# A minibinder against a HicB family antitoxin, edit by edit

The starting design is a helical minibinder of 90 residues that rests its first and third helices against a type II toxin-antitoxin system HicB family antitoxin from the Terrabacteria group.

Target sequence: MEYYLSLHYPVTFYPEEEGGYTVEIKDLPGCVSQGETLNEAMEMIEEARQLWLEVAYEHGDEIPLPSTDEAFSGRVLLRMPHSLHRRLSEGAEREGVSLNQHLVALLSEQSALYTVRHDIAELRAAVEALNDYAFRNRVQPEMRF

Starting design: MTPAELMMMWIEAIEALDDPDEILGAFGEFFMDLLGRLEWNKHQQEAMLKIMGRVVIRKAEKMGDPEMLRRAKEDLERNVRELRAHRARR

Predicted structure:
């Protein structure tokens, strides 16, 4: 049981028009929840993941493994507030790089810091901050690393 | 209809409701009836029921209604027992 609980299943977030998020684990059919904030949605989907895995394990069902790295294209659709877009574009211009290169550099630096600490809560907060900036434009928050 | 589509549809319906009796009814009799009509794995149905129960309990907590919270927890326990008993007869 601990083996399956240690696996890293991708989580997909869907911003709602009324505010809040619907969340799912696509690898675990029917593992869906919601929250008013990204943090709440992560708490709810984490609990849902545990419930799903416990039922499957208790009954000896085959448990799907998480998608592998080969399932990650390295592409993410990101939408953001106009002011953030301008600041990032201006920063990229000052650095003499493309907007994409600038974003990759910023995300890589932040990801390295969290890898050293290896704190799920801090990683969740970083993802939440990015998605909060993009939320008003109905950005699909599916993150691919 | 996939399991995820059912869960998303039902969660959205529950979140749109403001009356405790309607919310508990949507989780209880109507959701249980829909699960019973689908030819999904019974263990998958149990997982979906437990997850939906946590969504309803969370909504009851946010509404600040102690009676609704008590009923939501009791309904989850009863619905799981009924789902298991119904499937055992098949």
């Amino acid at each position: 049981m601990e083996y399956y609980l240690s696996l890293h299943y991708p989580v997909t977030f869907y911003p709602e028009e009324e505010g809040g998020y619907t969340v799912e684990i696509k690898d675990l059919p029917g593992c869906v929840s919601q929250g008013e904030t990204l943090n709440e949605a992560m708490e709810m989907i984490e609990e849902a993941r545990q419930l799903w895995l416990e039922v499957a394990y208790e009954h000896g069902d085959e448990i799907p493994l998480p998608s592998t790295d080969e399932a990650f294209s390295g592409r993410v659709l990101l939408r953001m507030p106009h002011s953030l877009h301008r600041r990032l574009s201006e920063g990229a211009e000052r650095e003499g790089v493309s907007l994409n290169q600038h974003l990759v550099a910023l995300l890589s630096e932040q990801s390295a810091l969290y890898t050293v600490r290896h704190d799920i809560a801090e990683l969740r907060a970083a993802v939440e901050a990015l998605n909060d900036y993009a939320f008003r434009n109905r950005v699909q928050p599916e993150m691919r690393f | 209809m996939t399991p995820a589509e059912l869960m998303m549809m039902w969660i959205e319906a529950i979140e749109a409701l403001d009356d405790p009796d309607e919310i508990l009814g949507a989780f209880g009799e109507f959701f249980m009836d829909l699960l019973g009509r689908l030819e999904w794995n019974k263990h998958q149905q149990e997982a979906m029921l437990k997850i939906m129960g946590r969504v309803v309990i969370r909504k009851a907590e946010k509404m600040g209604d102690p009676e609704m919270l008590r009923r939501a927890k009791e309904d989850l326990e009863r619905n799981v027992r009924e789902l298991r008993a119904h499937r055992a007869r098949r």

On binder helix 1, M7, M8 and I11 cover a largely strand-built target surface that includes Y14, T22 and V32. Helix 3 sets A47 and I51 against a hydrophobic patch around target W52, then pairs R54, R58 and K62 with target glutamates.

All structures and changes in binding described here are predictions, not measurements. Each trial makes one edit to the parent sequence, meaning the best design so far, and is compared with it.

## The acidic patch and the central surface

Trial 1 makes the edit R58→Y in helix 3, where the arginine forms a salt bridge with target E40 and lies against M44. The edit likely makes the binder far looser than the parent sequence. The variant has no reliable modelled placement, but a neutral ring cannot form that salt bridge, which may explain the loss.

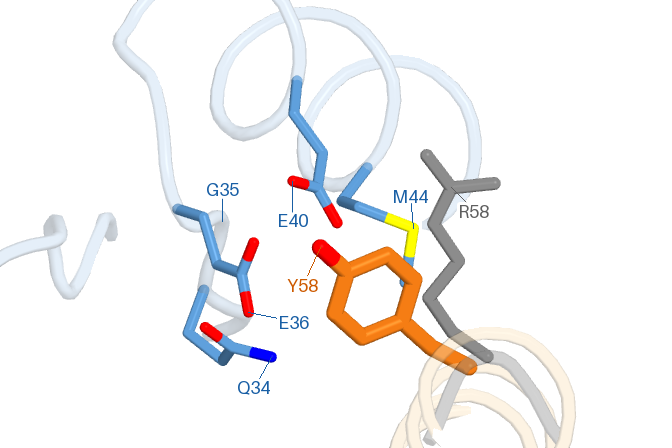
R58→Y laid onto the parent's pose near target E36, E40 and M44, with the old side chain gray, the new one orange and target residues blue. These views use one predicted model apiece and draw its polar contacts as dashes; the text counts only contacts that most of the models share.

Trial 2 tests A4→V in helix 1, where the alanine just grazes target E24, G30 and V32. This variant is predicted to bind much worse. Its position on the target is uncertain; plausibly, the gap is too narrow for a branched side chain.

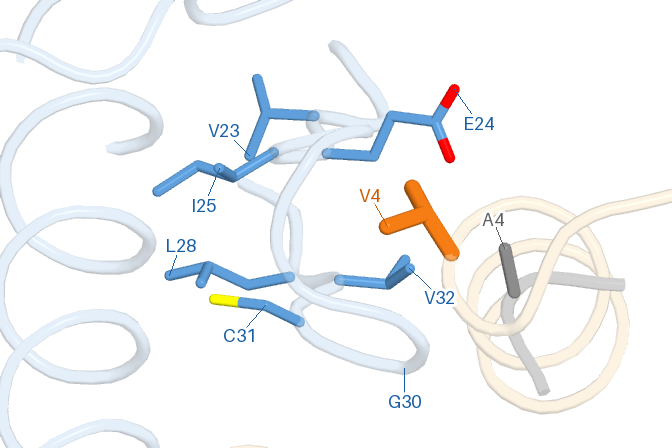
A4→V laid onto the parent's pose near target E24, G30 and V32.

Trial 3 introduces I51→L in helix 3, replacing a side chain nestled among target C31, A48, L51 and W52. The edit appears highly detrimental to predicted binding. No dependable complex emerges. Leucine and isoleucine differ only in where they branch, so the patch seems sensitive to shape.

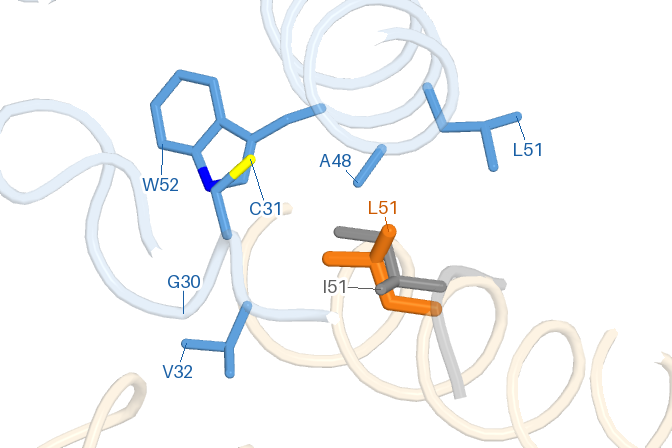
I51→L laid onto the parent's pose among target C31, A48, L51 and W52.

Trial 4 makes E46→V, earlier in helix 3, where the glutamate leans on target V55. In the model, the variant behaves as a compromised binder. Its contacts cannot be assigned, though valine may lack the reach of glutamate. The starting design is still the parent sequence.

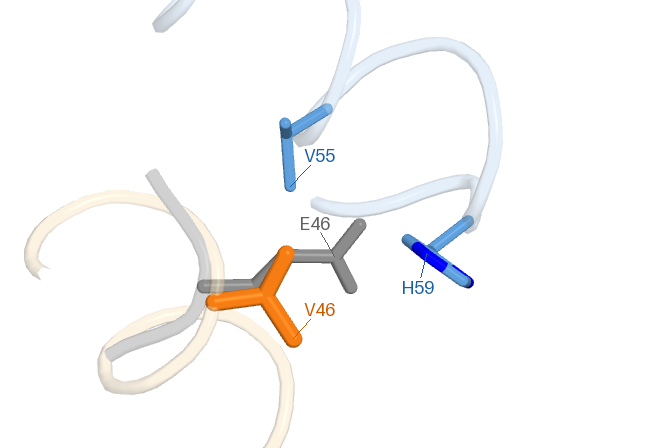
E46→V laid onto the parent's pose beside target V55 and H59.

## Helix 4 and the central surface

Trial 5 tests R87→Q in helix 4, where the arginine has no consistent contact with the target. The variant is predicted to engage the target far more strongly, and it becomes the parent sequence. Q87 only brushes target H59, but the binder shifts its seating, and its M8 now reaches target V32. The benefit may be indirect, since the contact at Q87 hardly explains it.

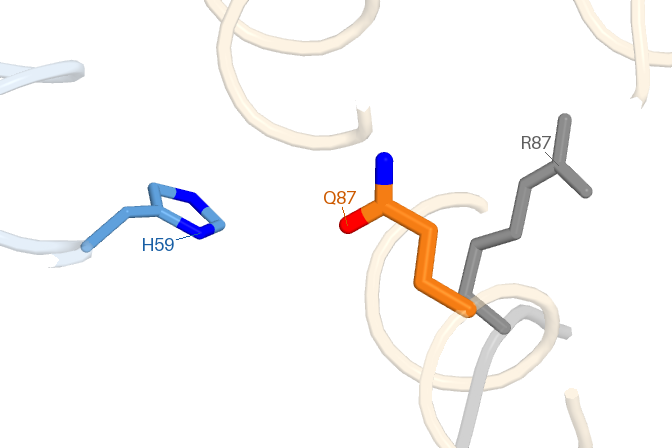
R87→Q beside target H59.

Trial 6 makes A4→D, replacing the alanine that sits lightly against target E24, G30 and V32. The result is a much weaker predicted binder than the parent sequence. D4 hydrogen-bonds to the backbone of target G30 and touches V32, while binder R84 gains a salt bridge to target E58. However, D4 also puts a negative charge near target E24. Repulsion probably contributes, and the loss with uncharged valine suggests that space is limited too.

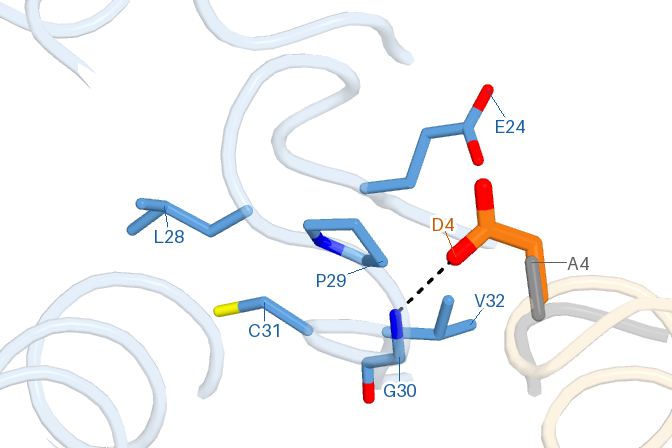
A4→D near target E24, G30 and V32, with the parent laid onto the variant's pose.

Trial 7 repeats I51→L, now alongside Q87, with the isoleucine still touching target C31, A48, L51 and W52. The edit again likely gives a far looser binder. The new leucine keeps target A48 and L51 but loses C31 and W52. Binder K50 gains contact with target L51, yet binder A47, R54 and R58 each lose some packing. Isoleucine's shape may therefore help seat the whole helix.

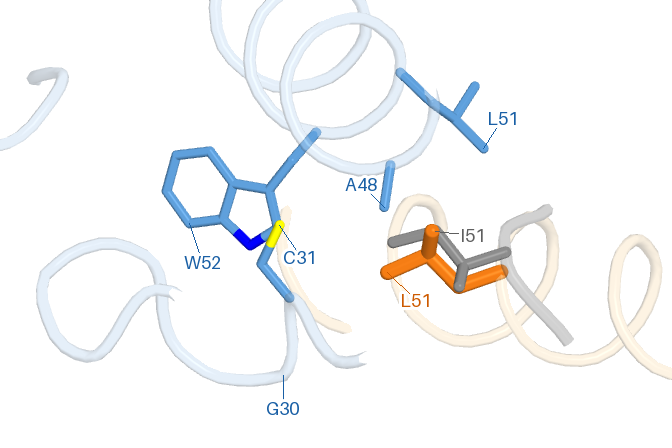
I51→L among target C31, A48, L51 and W52, with the parent laid onto the variant's pose.

## The N-terminal turns of helix 3

Trial 8 introduces Q44→H. In the current parent sequence, the glutamine only skims target P29 and W52. The modelled interface binds better, and the edit is carried forward. H44 settles against both residues, while elsewhere binder R84 pairs with target E58 and binder R58 loses its packing against target E40. Closer contact with the proline and tryptophan rings plausibly helps.

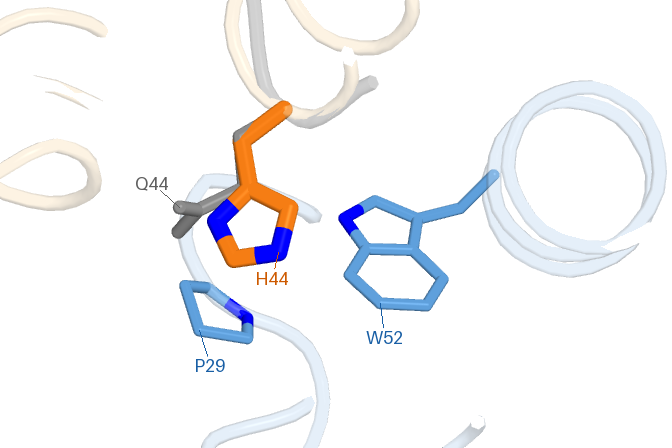
Q44→H beside target P29 and W52.

Trial 9 tests H44→Y, exchanging the ring that rests on target P29 and W52 for a larger one. The edit appears inconsequential for predicted binding, so H44 stays. Tyrosine holds both contacts, and binder H43 picks up target W52 and A56. The site seems to have room for extra bulk without rewarding it.

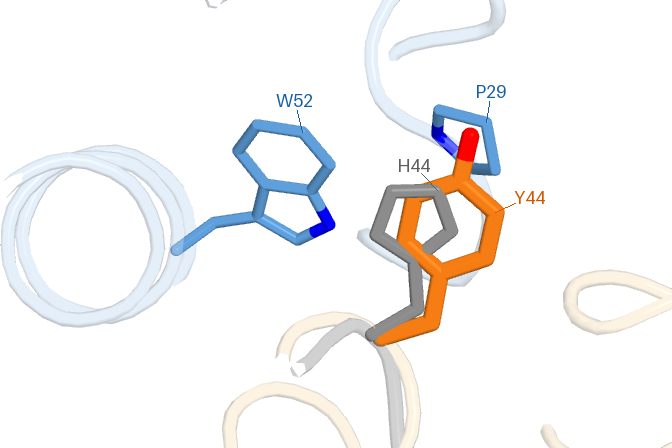
H44→Y beside target P29 and W52.

Trial 10 makes E46→D, shortening a side chain that touches target V55 and lies near the like charge of target E58. The variant behaves as a severely compromised binder in the prediction, with no trustworthy placement. Aspartate keeps the charge and valine removes it, yet both are shorter and both lose ground. This points to length as the useful property.

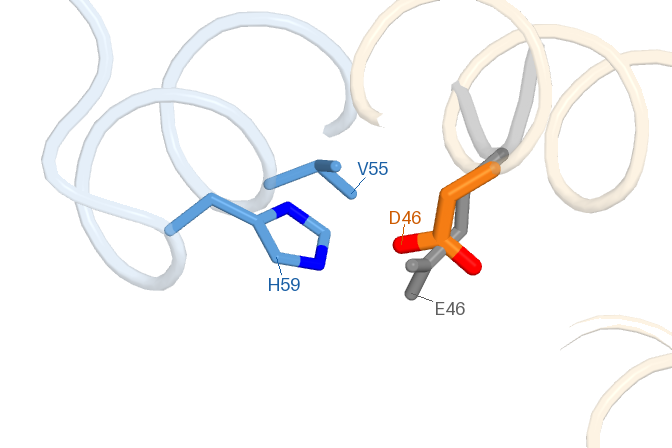
E46→D beside target V55 and H59.

Trial 11 tests M48→Q, where the methionine lies over target G30. The variant is expected to engage the target about as strongly as the parent sequence, which keeps M48. Glutamine makes the same contact, suggesting that a polar side chain of similar length can cover this loop glycine just as well.

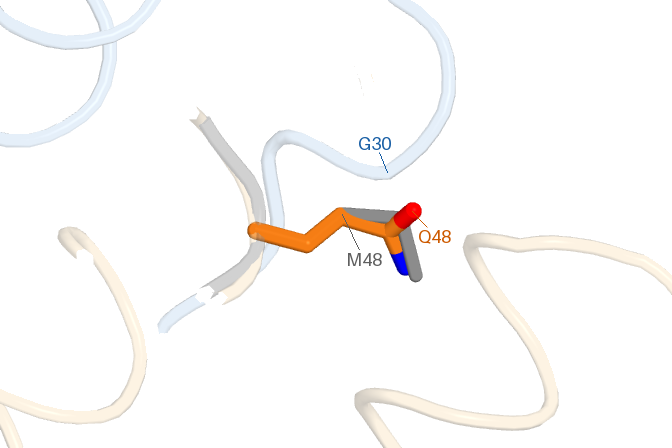
M48→Q beside target G30.

Trial 12 introduces H43→S, replacing a histidine that touches target H59 and hydrogen-bonds to D61. The result is a stronger predicted binder, which becomes the parent sequence. S43 preserves both interactions and adds target V55. Binder N41 also gains a hydrogen bond to target D61, although the bridge from binder R84 to target E58 disappears. The smaller side chain may let the helix and its preceding loop approach the target more closely.

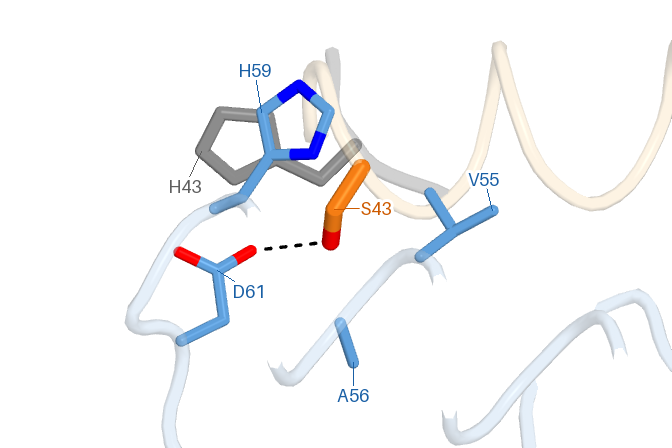
H43→S among target V55, A56, H59 and D61.

## Along helix 3 and across to helix 1

Trial 13 makes I51→W at the position enclosed by target C31, A48, L51 and W52. The edit likely makes the binder much looser. No reliable arrangement is found for the complex, probably because the large indole ring overfills a space that suits isoleucine.

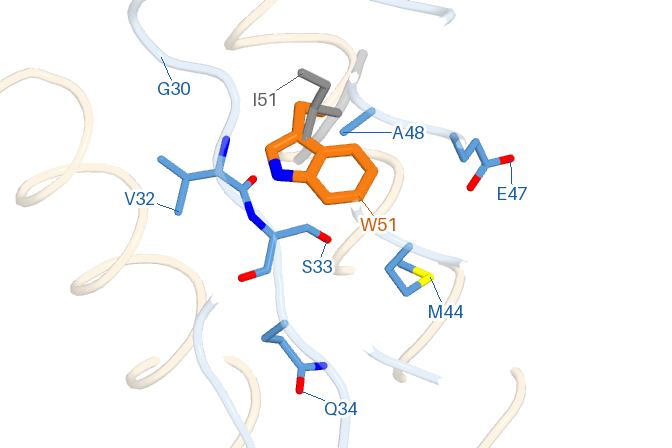
I51→W laid onto the parent's pose near target V32, M44, E47 and A48.

Trial 14 tests H44→I, removing the ring that meets target P29 and W52. The modelled interface binds about the same, and H44 is retained. I44 touches only P29, while binder K50 gains target L51. Since histidine, tyrosine and isoleucine fare alike, their shared packing against P29 may matter more than having a ring or reaching W52.

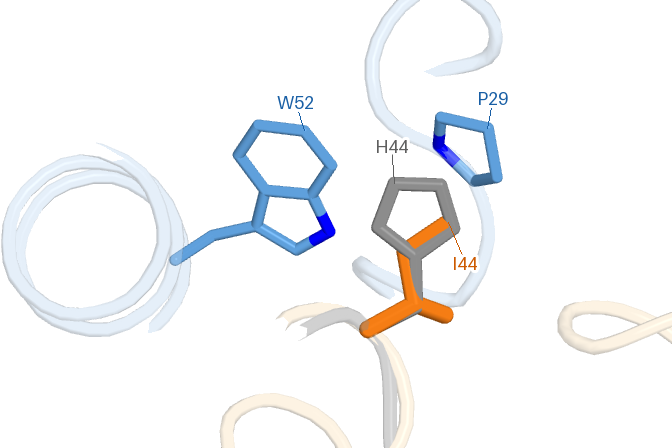
H44→I beside target P29 and W52.

Trial 15 introduces K62→I toward the far end of helix 3, where the lysine forms salt bridges with target E36 and E40. The edit appears very detrimental to computed binding. The new contacts are uncertain, but a short hydrocarbon side chain cannot pair with either carboxylate, a likely reason for the loss.

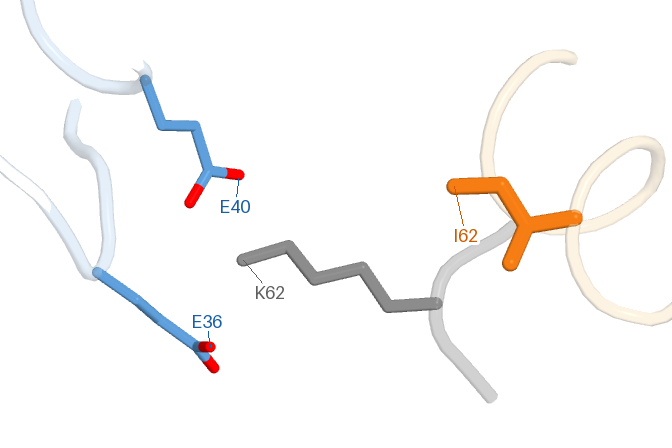
K62→I laid onto the parent's pose near target E36 and E40.

Trial 16 makes K42→P at the start of helix 3, where the lysine scarcely meets target H59. In the model, the variant behaves much like the parent sequence, so K42 stays. Proline makes the same glancing contact, though binder S43 loses target V55. A helix's first turn does not need its backbone NH groups for helical hydrogen bonds, which may be why proline is tolerated.

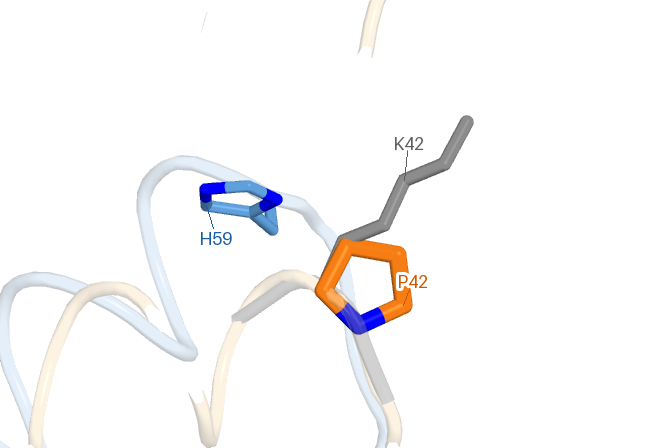
K42→P beside target H59.

Trial 17 tests I11→E in helix 1, where the isoleucine spans target V32, S33 and Q34. The variant is predicted to engage the target far less strongly. E11 keeps V32 and Q34 but loses S33, and binder E15, S43 and I51 lose packing against target Q34, V55 and C31, respectively. Partly burying a charge against this strand is probably costly and may unsettle both helices.

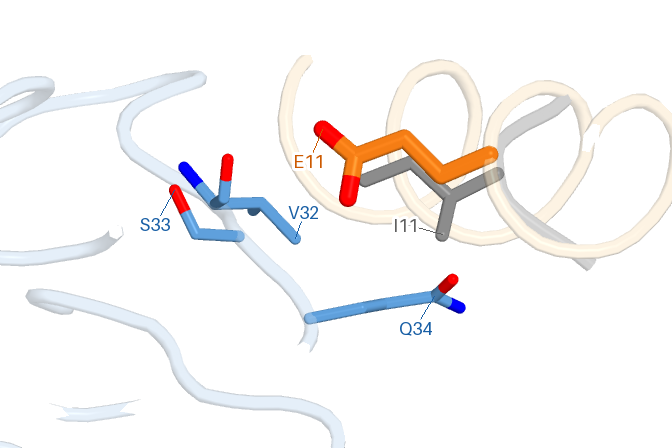
I11→E against target V32, S33 and Q34.

## The interface as a whole

The best design overall comes from trial 12. It carries H43→S, Q44→H and R87→Q, and is predicted to bind far better than the starting design, with a confidently modelled interface.

Final design: MTPAELMMMWIEAIEALDDPDEILGAFGEFFMDLLGRLEWNKSHQEAMLKIMGRVVIRKAEKMGDPEMLRRAKEDLERNVRELRAHQARR

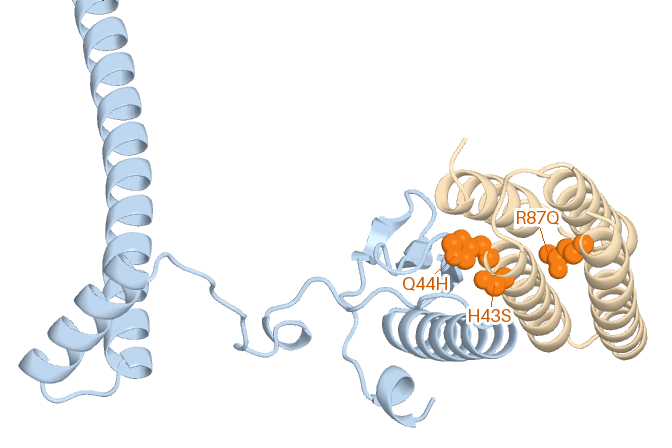
The whole final complex, with the target pale blue, the binder pale orange and the side chains from H43→S, Q44→H and R87→Q as orange spheres.

The predictions favor a closely fitted hydrophobic center: binder I51 in the patch around target W52, I11 on the strand from target V32 to Q34, and a small A4 near target G30. They also favor long, positive side chains at binder positions 58 and 62, facing the target's acidic patch at E36 and E40.

Early in helix 3, the preferred arrangement has a small S43 hydrogen-bonding to target D61, histidine, tyrosine or isoleucine at position 44 covering target P29, and E46 reaching target V55. Binder Q87 is strongly favored over arginine for reasons the contacts leave unclear, while K42→P and M48→Q are tolerated.

The predictions argue against reshaping or enlarging binder I51, adding bulk at position 4, placing an acid at 4 or 11, shortening E46, or trading the charges at 58 and 62 for hydrophobic side chains.